User: The target is a bacterial sulfurtransferase: MKLLNKLLIASAFSGLLVSSAFSAEATYNYVPISKGVKSIDMELNDEKFTIMRNQSKTNKISPLYETTFRGAPQPISLADGLETLGELEFIEYMKKAQTDENIAIIDSRKPGWFAKLRIPGAVNVPFTNFDEKDTAIEMMEDEMGVVQNDDGTLDFSKAKTLALYCNGYWCGQTPGMVKNAEFALLKMGYPVEKIKYYRGGMQAWTSLGFTVVGSGE

The starting minibinder is: MKEYMIFYLKGEMEDAVDMKYSPEQARRFKEGMMPYLKEKFSPEEIEEIRRELEKEIPDNPYFRLFFS

Modelled complex:
């Protein structure tokens, strides 16, 4: 009786310890992207790169993004049916885009930001292109799979799924492209379910030490 | 360090025009960023930053407010 009770308590406690020990695979000698994932090799838009978190214990947040005194945060949801992404979901769209030409990874920032520091494999489509109708249509045709019909209307039947980002939680550039510009995507009729918003942008990306490219790397 | 700050301030001040920052947004930007500049840079270095921005965006209203 007493020995059996000790074995049951020890078994229950050992079961918890064993369960914890079996979960110890999540204890890493590296800084992971996600459970069991150190790095992801990719080729996207003629760039070969490895997505990985910076492995240095002394790594610092980029000087471009280290301050918090910016504008008010953008809403978490830009529109009903428009999915907001975190880092892992954005990376999943990057992975899919390697083999699916109907997915575009888009940096909505002005070109100076894109050249200085960006997510590798992204295409630059500056949000200011959506301040004028003809330029907006050109970008939608060239980068987003939209077709302008002979009568001037837009055909979205082959519109790409867009994963969009800009500088950070305050950044108005992606919201500008999507909804606020005079010829914004939603105003032009872009399917809302095909727009994905990586709200954290460069600030969230760099705060986690993910791979970046650019002249300020 | 100054090169990064010049680049950042120029980019944000230009973006503020395109996004039509309110006077309150512009004031909050200055009040947040000026103490950071003073922590990181000497008065002489801050004047160098101002001069470089003046060369590139002299008529930008957020540049003018920031250094007013």
């Amino acid at each position: 009786m007493k020995l059996l009770n000790k074995l049951l308590i020890a078994s229950a406690f050992s079961g918890l310890l064993v369960s914890s020990a079996f979960s110890a695979e999540a204890t890493y000698n590296y800084v992971p992207i996600s459970k069991g994932v150190k790095s992801i090799d990719m080729e996207l838009n003629d760039e070969k790169f490895t997505i990985m978190r910076n492995q240095s214990k002394t790594n610092k947040i980029s000087p471009l993004y280290e301050t918090t005194f910016r504008g008010a945060p953008q809403p978490i949801s830009l529109a009903d049916g428009l999915e907001t992404l975190g880092e892992l979901e954005f990376i999943e769209y990057m992975k899919k885009a390697q083999t699916d030409e109907n997915i575009a990874i888009i940096d909505s920032r002005k070109p100076g930001w894109f050249a200085k520091l960006r997510i590798p494999g992204a295409v630059n489509v500056p949000f200011t292109n959506f301040d004028e109708k003809d330029t907006a249509i050109e970008m939608m045709e060239d980068e987003m799979g939209v077709v302008q019909n002979d009568d001037g209307t837009l055909d979205f039947s082959k519109a790409k799924t867009l994963a969009l980002y800009c500088n950070g939680y305050w950044c108005g550039q992606t919201p500008g492209m999507v909804k606020n510009a005079e010829f914004a995507l939603l105003k032009m009729g872009y399917p809302v379910e095909k727009i994905k918003y990586y709200r954290g942008g460069m600030q969230a990306w760099t705060s986690l030490g993910f791979t970046v490219v650019g002249s300020g790397e | 360090m100054k090169e990064y700050m010049i680049f950042y301030l120029k980019g944000e001040m230009e973006d503020a025009v395109d996004m039509k920052y309110s006077p309150e947004q512009a004031r909050r930007f200055k009040e947040g960023m000026m103490p950071y500049l003073k922590e990181k840079f000497s008065p002489e270095e801050i004047e160098e930053i101002r001069r470089e921005l003046e060369k590139e965006i002299p008529d930008n209203p957020y540049f003018r407010l920031f250094f007013s």

Expert: All structures and binding effects here are computed predictions, not measurements.

User: What happens on mutating the binder's glutamate 12 to glycine and aspartate 15 to leucine?

Expert: Glu12 forms a salt bridge with target Arg70; Asp15 forms one with target Lys110 and hydrogen-bonds to Trp113 and Gln173. The predicted effect is strongly negative. No reliable pose emerges, plausibly because those charge pairs are lost.

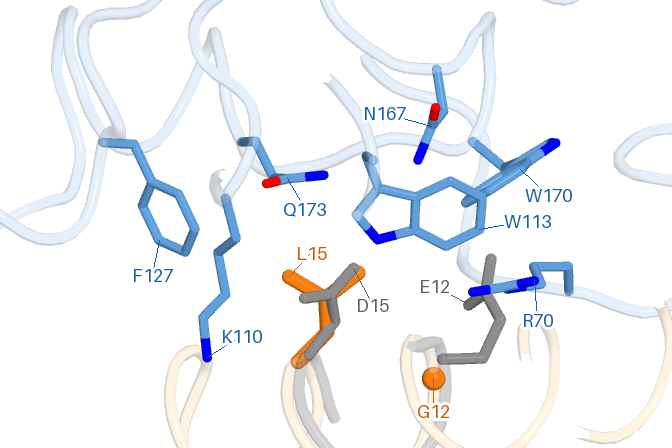
Aspartate 15 to leucine and glutamate 12 to glycine (old side chains gray, new orange), near target Arg70, Lys110 and Trp113 (blue). Only one of the repeated predictions is pictured each time, with dashes for its possible hydrogen bonds; the text follows the consensus of the predictions, so the two can differ.

User: What about phenylalanine 7 to leucine with tyrosine 36 to threonine?

Expert: Phe7 nestles among target Leu64, Gly112, Trp113 and Lys116, while Tyr36 hydrogen-bonds to target Glu66. This candidate is predicted to bind far more weakly. Its placement is uncertain; the smaller residues may not reach their partners.

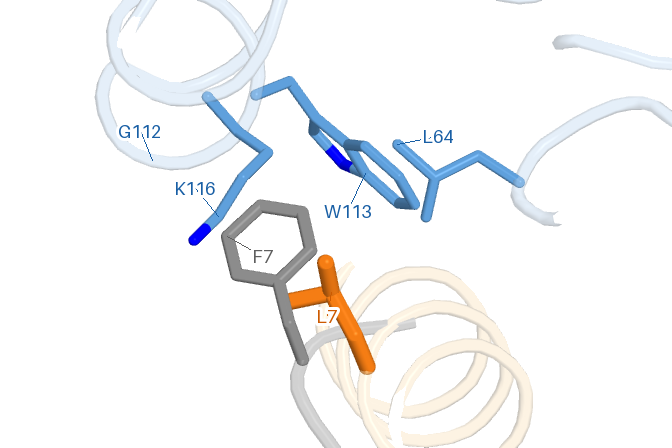
Phenylalanine 7 to leucine, beside target Leu64 and Trp113.

User: Aspartate 15 to lysine and aspartate 18 to arginine?

Expert: Both aspartates pair with target Lys110. The mutations are expected to reduce affinity. The pose is unresolved, but repulsion from that lysine is likely.

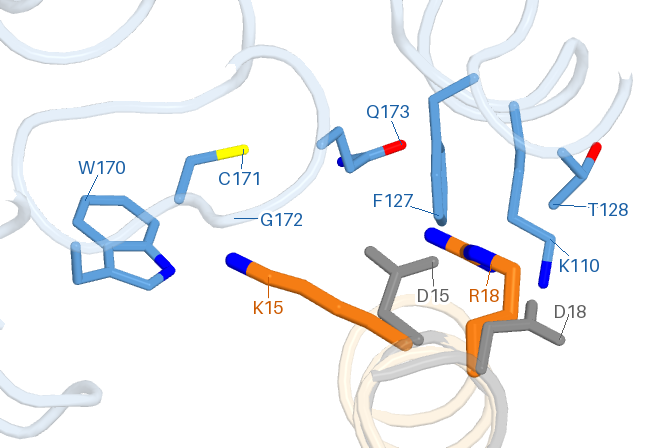
Aspartate 15 to lysine and aspartate 18 to arginine, overlaid on the reference pose near target Lys110.

User: Phenylalanine 7 to arginine alone?

Expert: Replacing the ring that lies against target Leu64 and Trp113 is predicted to impair binding severely. No dependable pose results; a charge probably suits this largely nonpolar patch poorly.

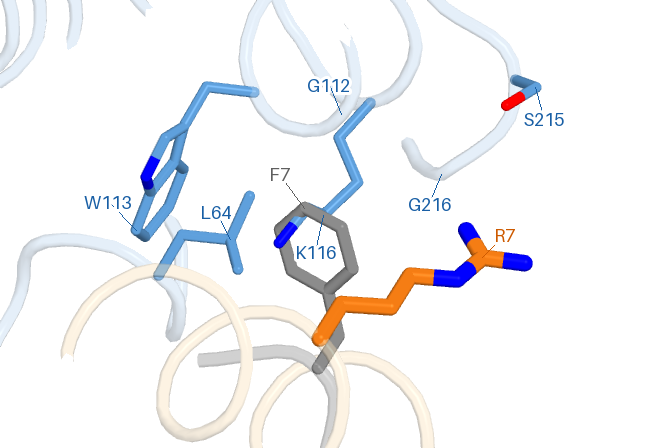
Phenylalanine 7 to arginine, near target Trp113 and Lys116.

User: Phenylalanine 7 to leucine with glutamate 14 to isoleucine?

Expert: Phe7 fills that patch, whereas Glu14 only grazes target Lys110. Predicted binding is much weaker, with no settled pose. Losing the ring is the likelier cause, though neither mutation is isolated.

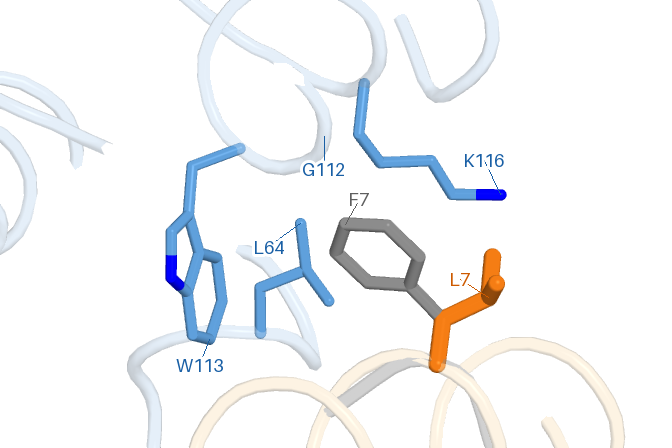
Phenylalanine 7 to leucine, overlaid on the reference pose near target Leu64 and Trp113.

User: Lysine 40 to tyrosine?

Expert: Lys40, on the binder's second helix, forms a salt bridge with target Glu66. The mutation is predicted to weaken binding. The pose becomes uncertain, perhaps because neutral tyrosine cannot replace that attraction.

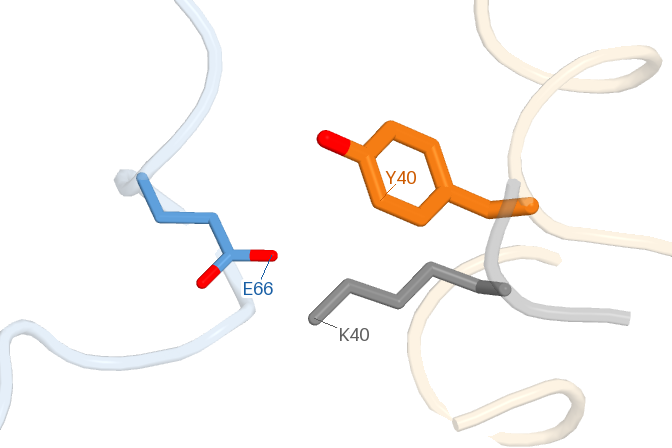
Lysine 40 to tyrosine, beside target Glu66.

User: Glycine 11 to isoleucine?

Expert: Gly11, in the first helix, just brushes target Trp113. Expected affinity falls sharply. There is no trustworthy pose, but a branched side chain may crowd the tryptophan.

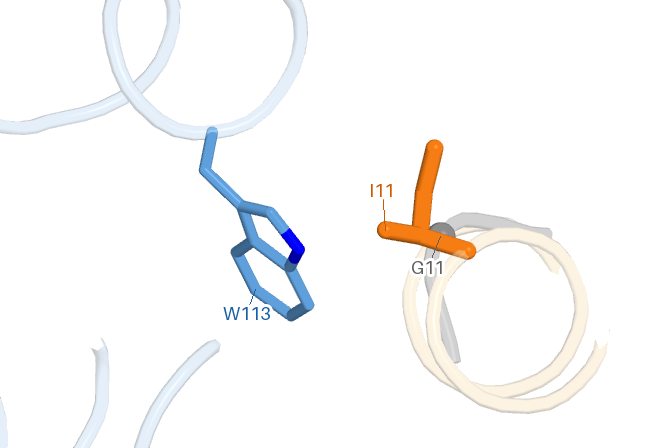
Glycine 11 to isoleucine, beside target Trp113.

User: Tyrosine 4 to histidine, tyrosine 8 to tryptophan and glutamate 12 to glutamine?

Expert: Tyr4 contacts target Leu64, Lys116 and Gly216; Tyr8 and Glu12 engage target Arg70 and Trp113. The predicted effect is negative. Without a clear pose, the cause cannot be assigned.

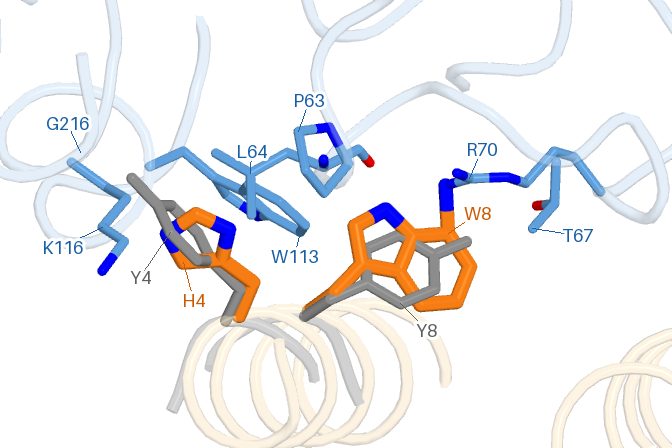
Tyrosine 8 to tryptophan and tyrosine 4 to histidine, near target Leu64, Arg70 and Lys116.

User: Phenylalanine 7 to aspartate with tyrosine 21 to histidine?

Expert: Phe7 rests against target Trp113, while Tyr21, in a loop, has no lasting target contact. The candidate is predicted to bind much more weakly. It cannot be placed reliably, again plausibly through lost aromatic packing.

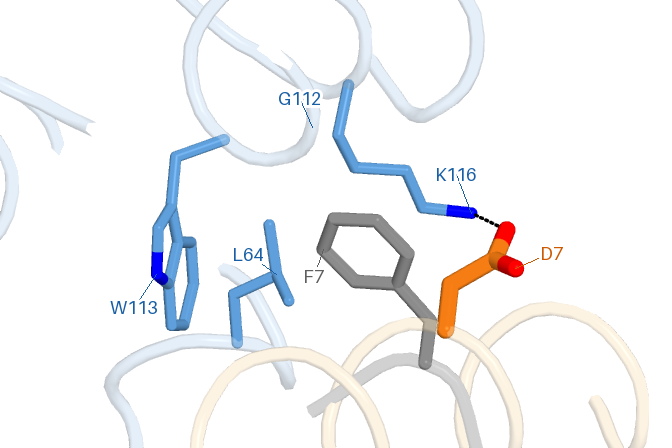
Phenylalanine 7 to aspartate, near target Leu64 and Trp113.

User: Tyrosine 4 to aspartate and methionine 33 to glutamate?

Expert: Tyr4 leans on target Leu64 and Lys116 and hydrogen-bonds to Gly216's backbone; Met33 touches target Thr67. The pair is predicted to strengthen binding greatly, and this candidate replaces the start as the reference. Asp4 meets target Pro63 and forms a salt bridge with Lys116, while Glu33 takes over Glu12's bridge to target Arg70. Charge matching probably helps, though neither mutation can be credited alone.

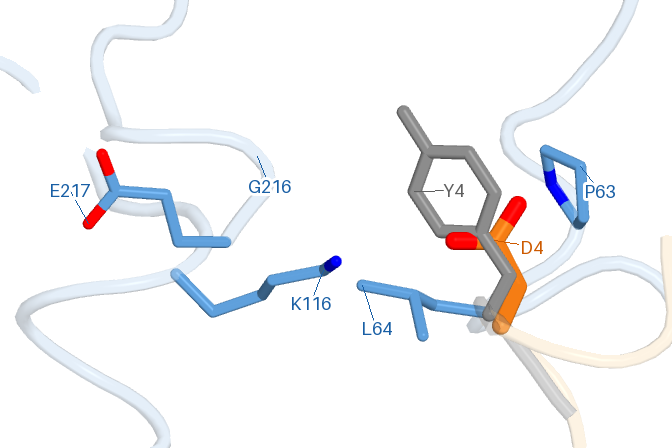
Tyrosine 4 to aspartate, near target Pro63 and Lys116.

User: Aspartate 18 to tyrosine?

Expert: Asp18 pairs with target Lys110 and touches Phe127 and Thr128. The mutation is expected to reduce affinity substantially. Tyrosine keeps the packing and hydrogen-bonds to target Asp131, which apparently cannot repay the lost salt bridge.

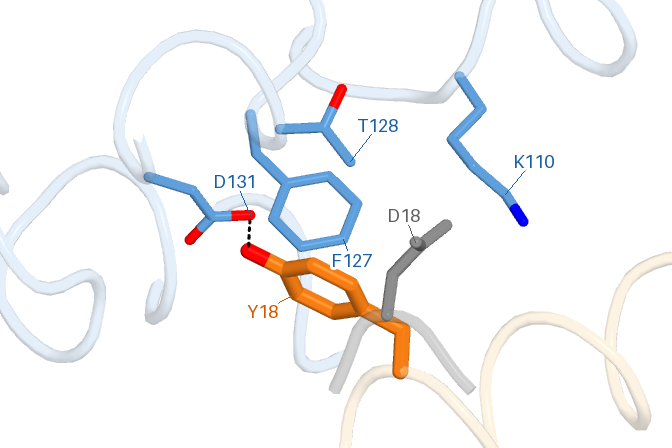
Aspartate 18 to tyrosine, near target Lys110, Phe127 and Asp131.

User: Glycine 32 to isoleucine?

Expert: Gly32, in the second helix, skims target Phe69. The predicted effect is strongly negative. Isoleucine adds packing against target Phe69 and Arg70, so the contacts do not explain the loss.

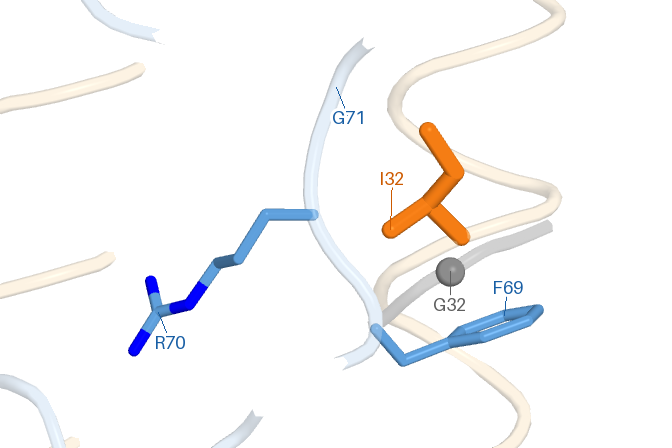
Glycine 32 to isoleucine, beside target Phe69 and Arg70.

User: Phenylalanine 7 to tyrosine, glutamate 31 to glycine and glutamate 33 to isoleucine?

Expert: Phe7 occupies its patch, Glu31 has no regular target partner, and Glu33 pairs with target Arg70. Together the mutations are predicted to impair binding. Tyr7 hydrogen-bonds to target Gly112's backbone but leaves Leu64 and Trp113, and Ile33 touches target Arg70 without a salt bridge. Either loss could matter.

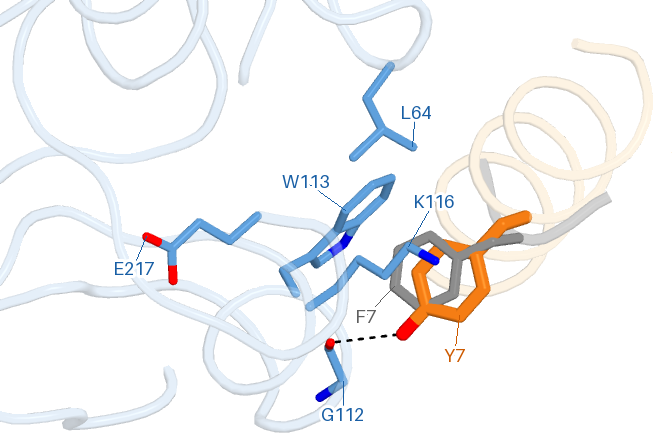
Phenylalanine 7 to tyrosine, near target Gly112 and Lys116.

User: Phenylalanine 7 to glutamate, glycine 11 to leucine and aspartate 18 to lysine?

Expert: Phe7 and Gly11 face target Trp113, and Asp18 pairs with target Lys110. Far weaker binding is predicted, with no credible pose. Lost packing, crowding and repulsion could all contribute.

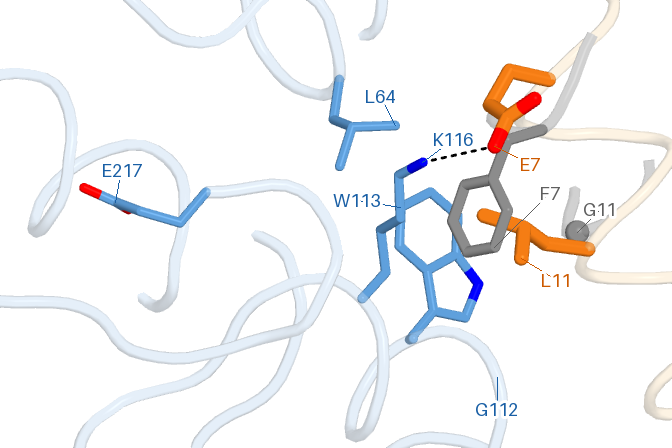
Phenylalanine 7 to glutamate and glycine 11 to leucine, near target Leu64 and Trp113.

User: Glutamate 12 to glutamine with aspartate 15 to asparagine?

Expert: Glu12 lies against target Trp113, and Asp15 engages target Lys110, Trp113 and Gln173. The amides are predicted to weaken binding. Gln12 contacts target Trp170, while Asn15 hardly reaches the aspartate's partners, suggesting that similar shape cannot substitute for charge.

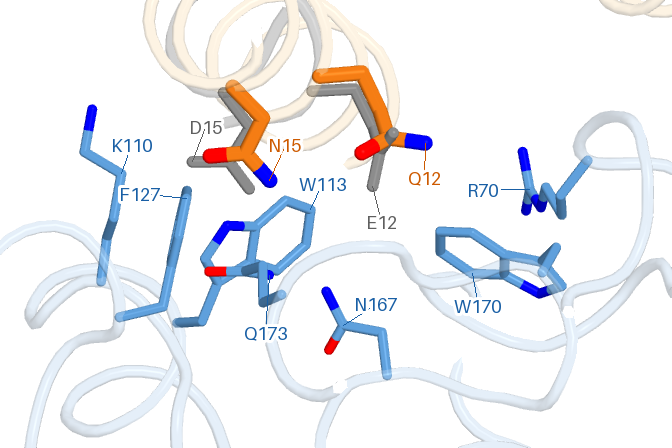
Aspartate 15 to asparagine and glutamate 12 to glutamine, near target Lys110, Trp113 and Trp170.

User: Methionine 19 to leucine?

Expert: Met19, in the first helix, touches target Phe127, Gly172 and Gln173. This mutation is expected to enhance affinity greatly and joins the reference. Leu19 retains target Phe127 and Gly172; elsewhere, binder Tyr8 gains contact with target Trp170, and binder Arg28 with target Ala72. The less flexible leucine may seat the helices more snugly.

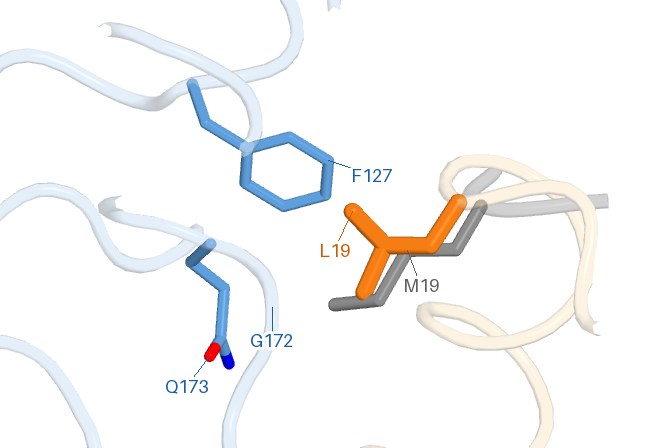
Methionine 19 to leucine, near target Phe127, Gly172 and Gln173.

User: Glutamate 14 to isoleucine, aspartate 15 to threonine and phenylalanine 29 to glutamine?

Expert: Asp15 holds its polar network around target Lys110, which Glu14 only brushes; Phe29 grazes target Arg70. The predicted effect is strongly negative. The pose is undetermined, but losing Asp15 is a plausible cause.

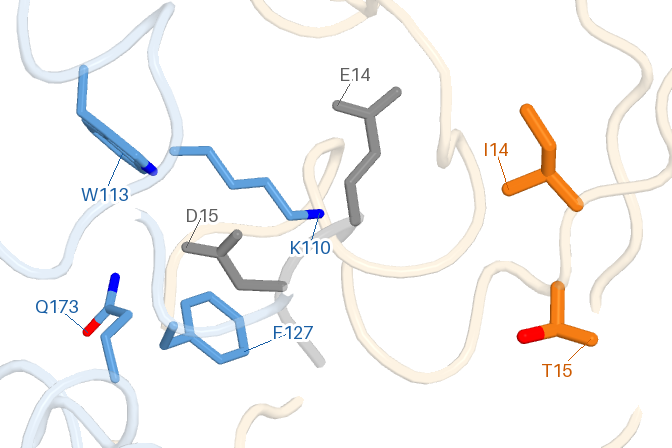
Aspartate 15 to threonine and glutamate 14 to isoleucine, overlaid on the reference pose near target Lys110 and Gln173.

User: Tyrosine 8 to leucine, arginine 28 to glutamate and glutamate 33 to methionine?

Expert: Tyr8 contacts target Leu64, Trp113 and Trp170 and hydrogen-bonds to Arg70. Binder Arg28 touches target Ala72, and Glu33 pairs with target Arg70. This candidate is predicted to bind more tightly and becomes the reference. Leu8 lies against target Leu64 and Arg70, Met33 against target Thr67 and Arg70, and Glu28 makes only glancing contact. Nonpolar packing around that arginine, which again pairs with binder Glu12, may help, but the mutations' effects cannot be separated.

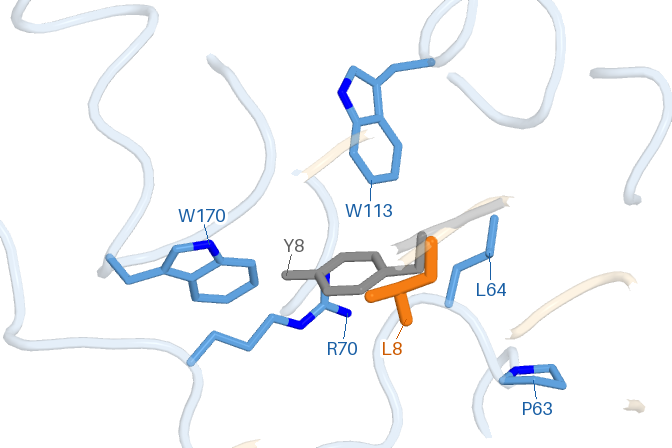
Tyrosine 8 to leucine, near target Leu64, Arg70 and Trp113.

User: Which design ranks best overall?

Expert: That last candidate, which is predicted to bind far more tightly than the start. It carries tyrosine 4 to aspartate, tyrosine 8 to leucine, methionine 19 to leucine and arginine 28 to glutamate, with position 33 back to methionine.

Its sequence is: MKEDMIFLLKGEMEDAVDLKYSPEQAREFKEGMMPYLKEKFSPEEIEEIRRELEKEIPDNPYFRLFFS

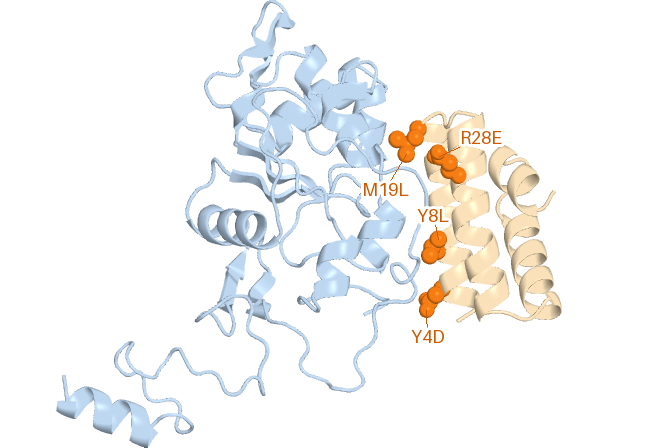
The whole final complex, with the target pale blue, the binder pale orange and side chains differing from the start as orange spheres.

User: What does this target want from a binder?

Expert: The predictions favor a first helix whose acidic residues meet the target's positive charges: Asp4 for Lys116, Glu12 for Arg70, and Asp15 and Asp18 for Lys110. Among these, they favor Phe7 against target Leu64 and Trp113, and Leu19 against target Phe127 and Gly172. Binder Leu8 and Met33 flank target Arg70, although they, like Asp4, are supported only in combinations. On the second helix, Tyr36 and Lys40 offer target Glu66 a hydrogen bond and a positive charge.

The predictions argue against replacing binder Phe7, neutralizing or reversing the charges at 15 and 18, removing the charge at 40, and putting bulky side chains in place of Gly11 or Gly32.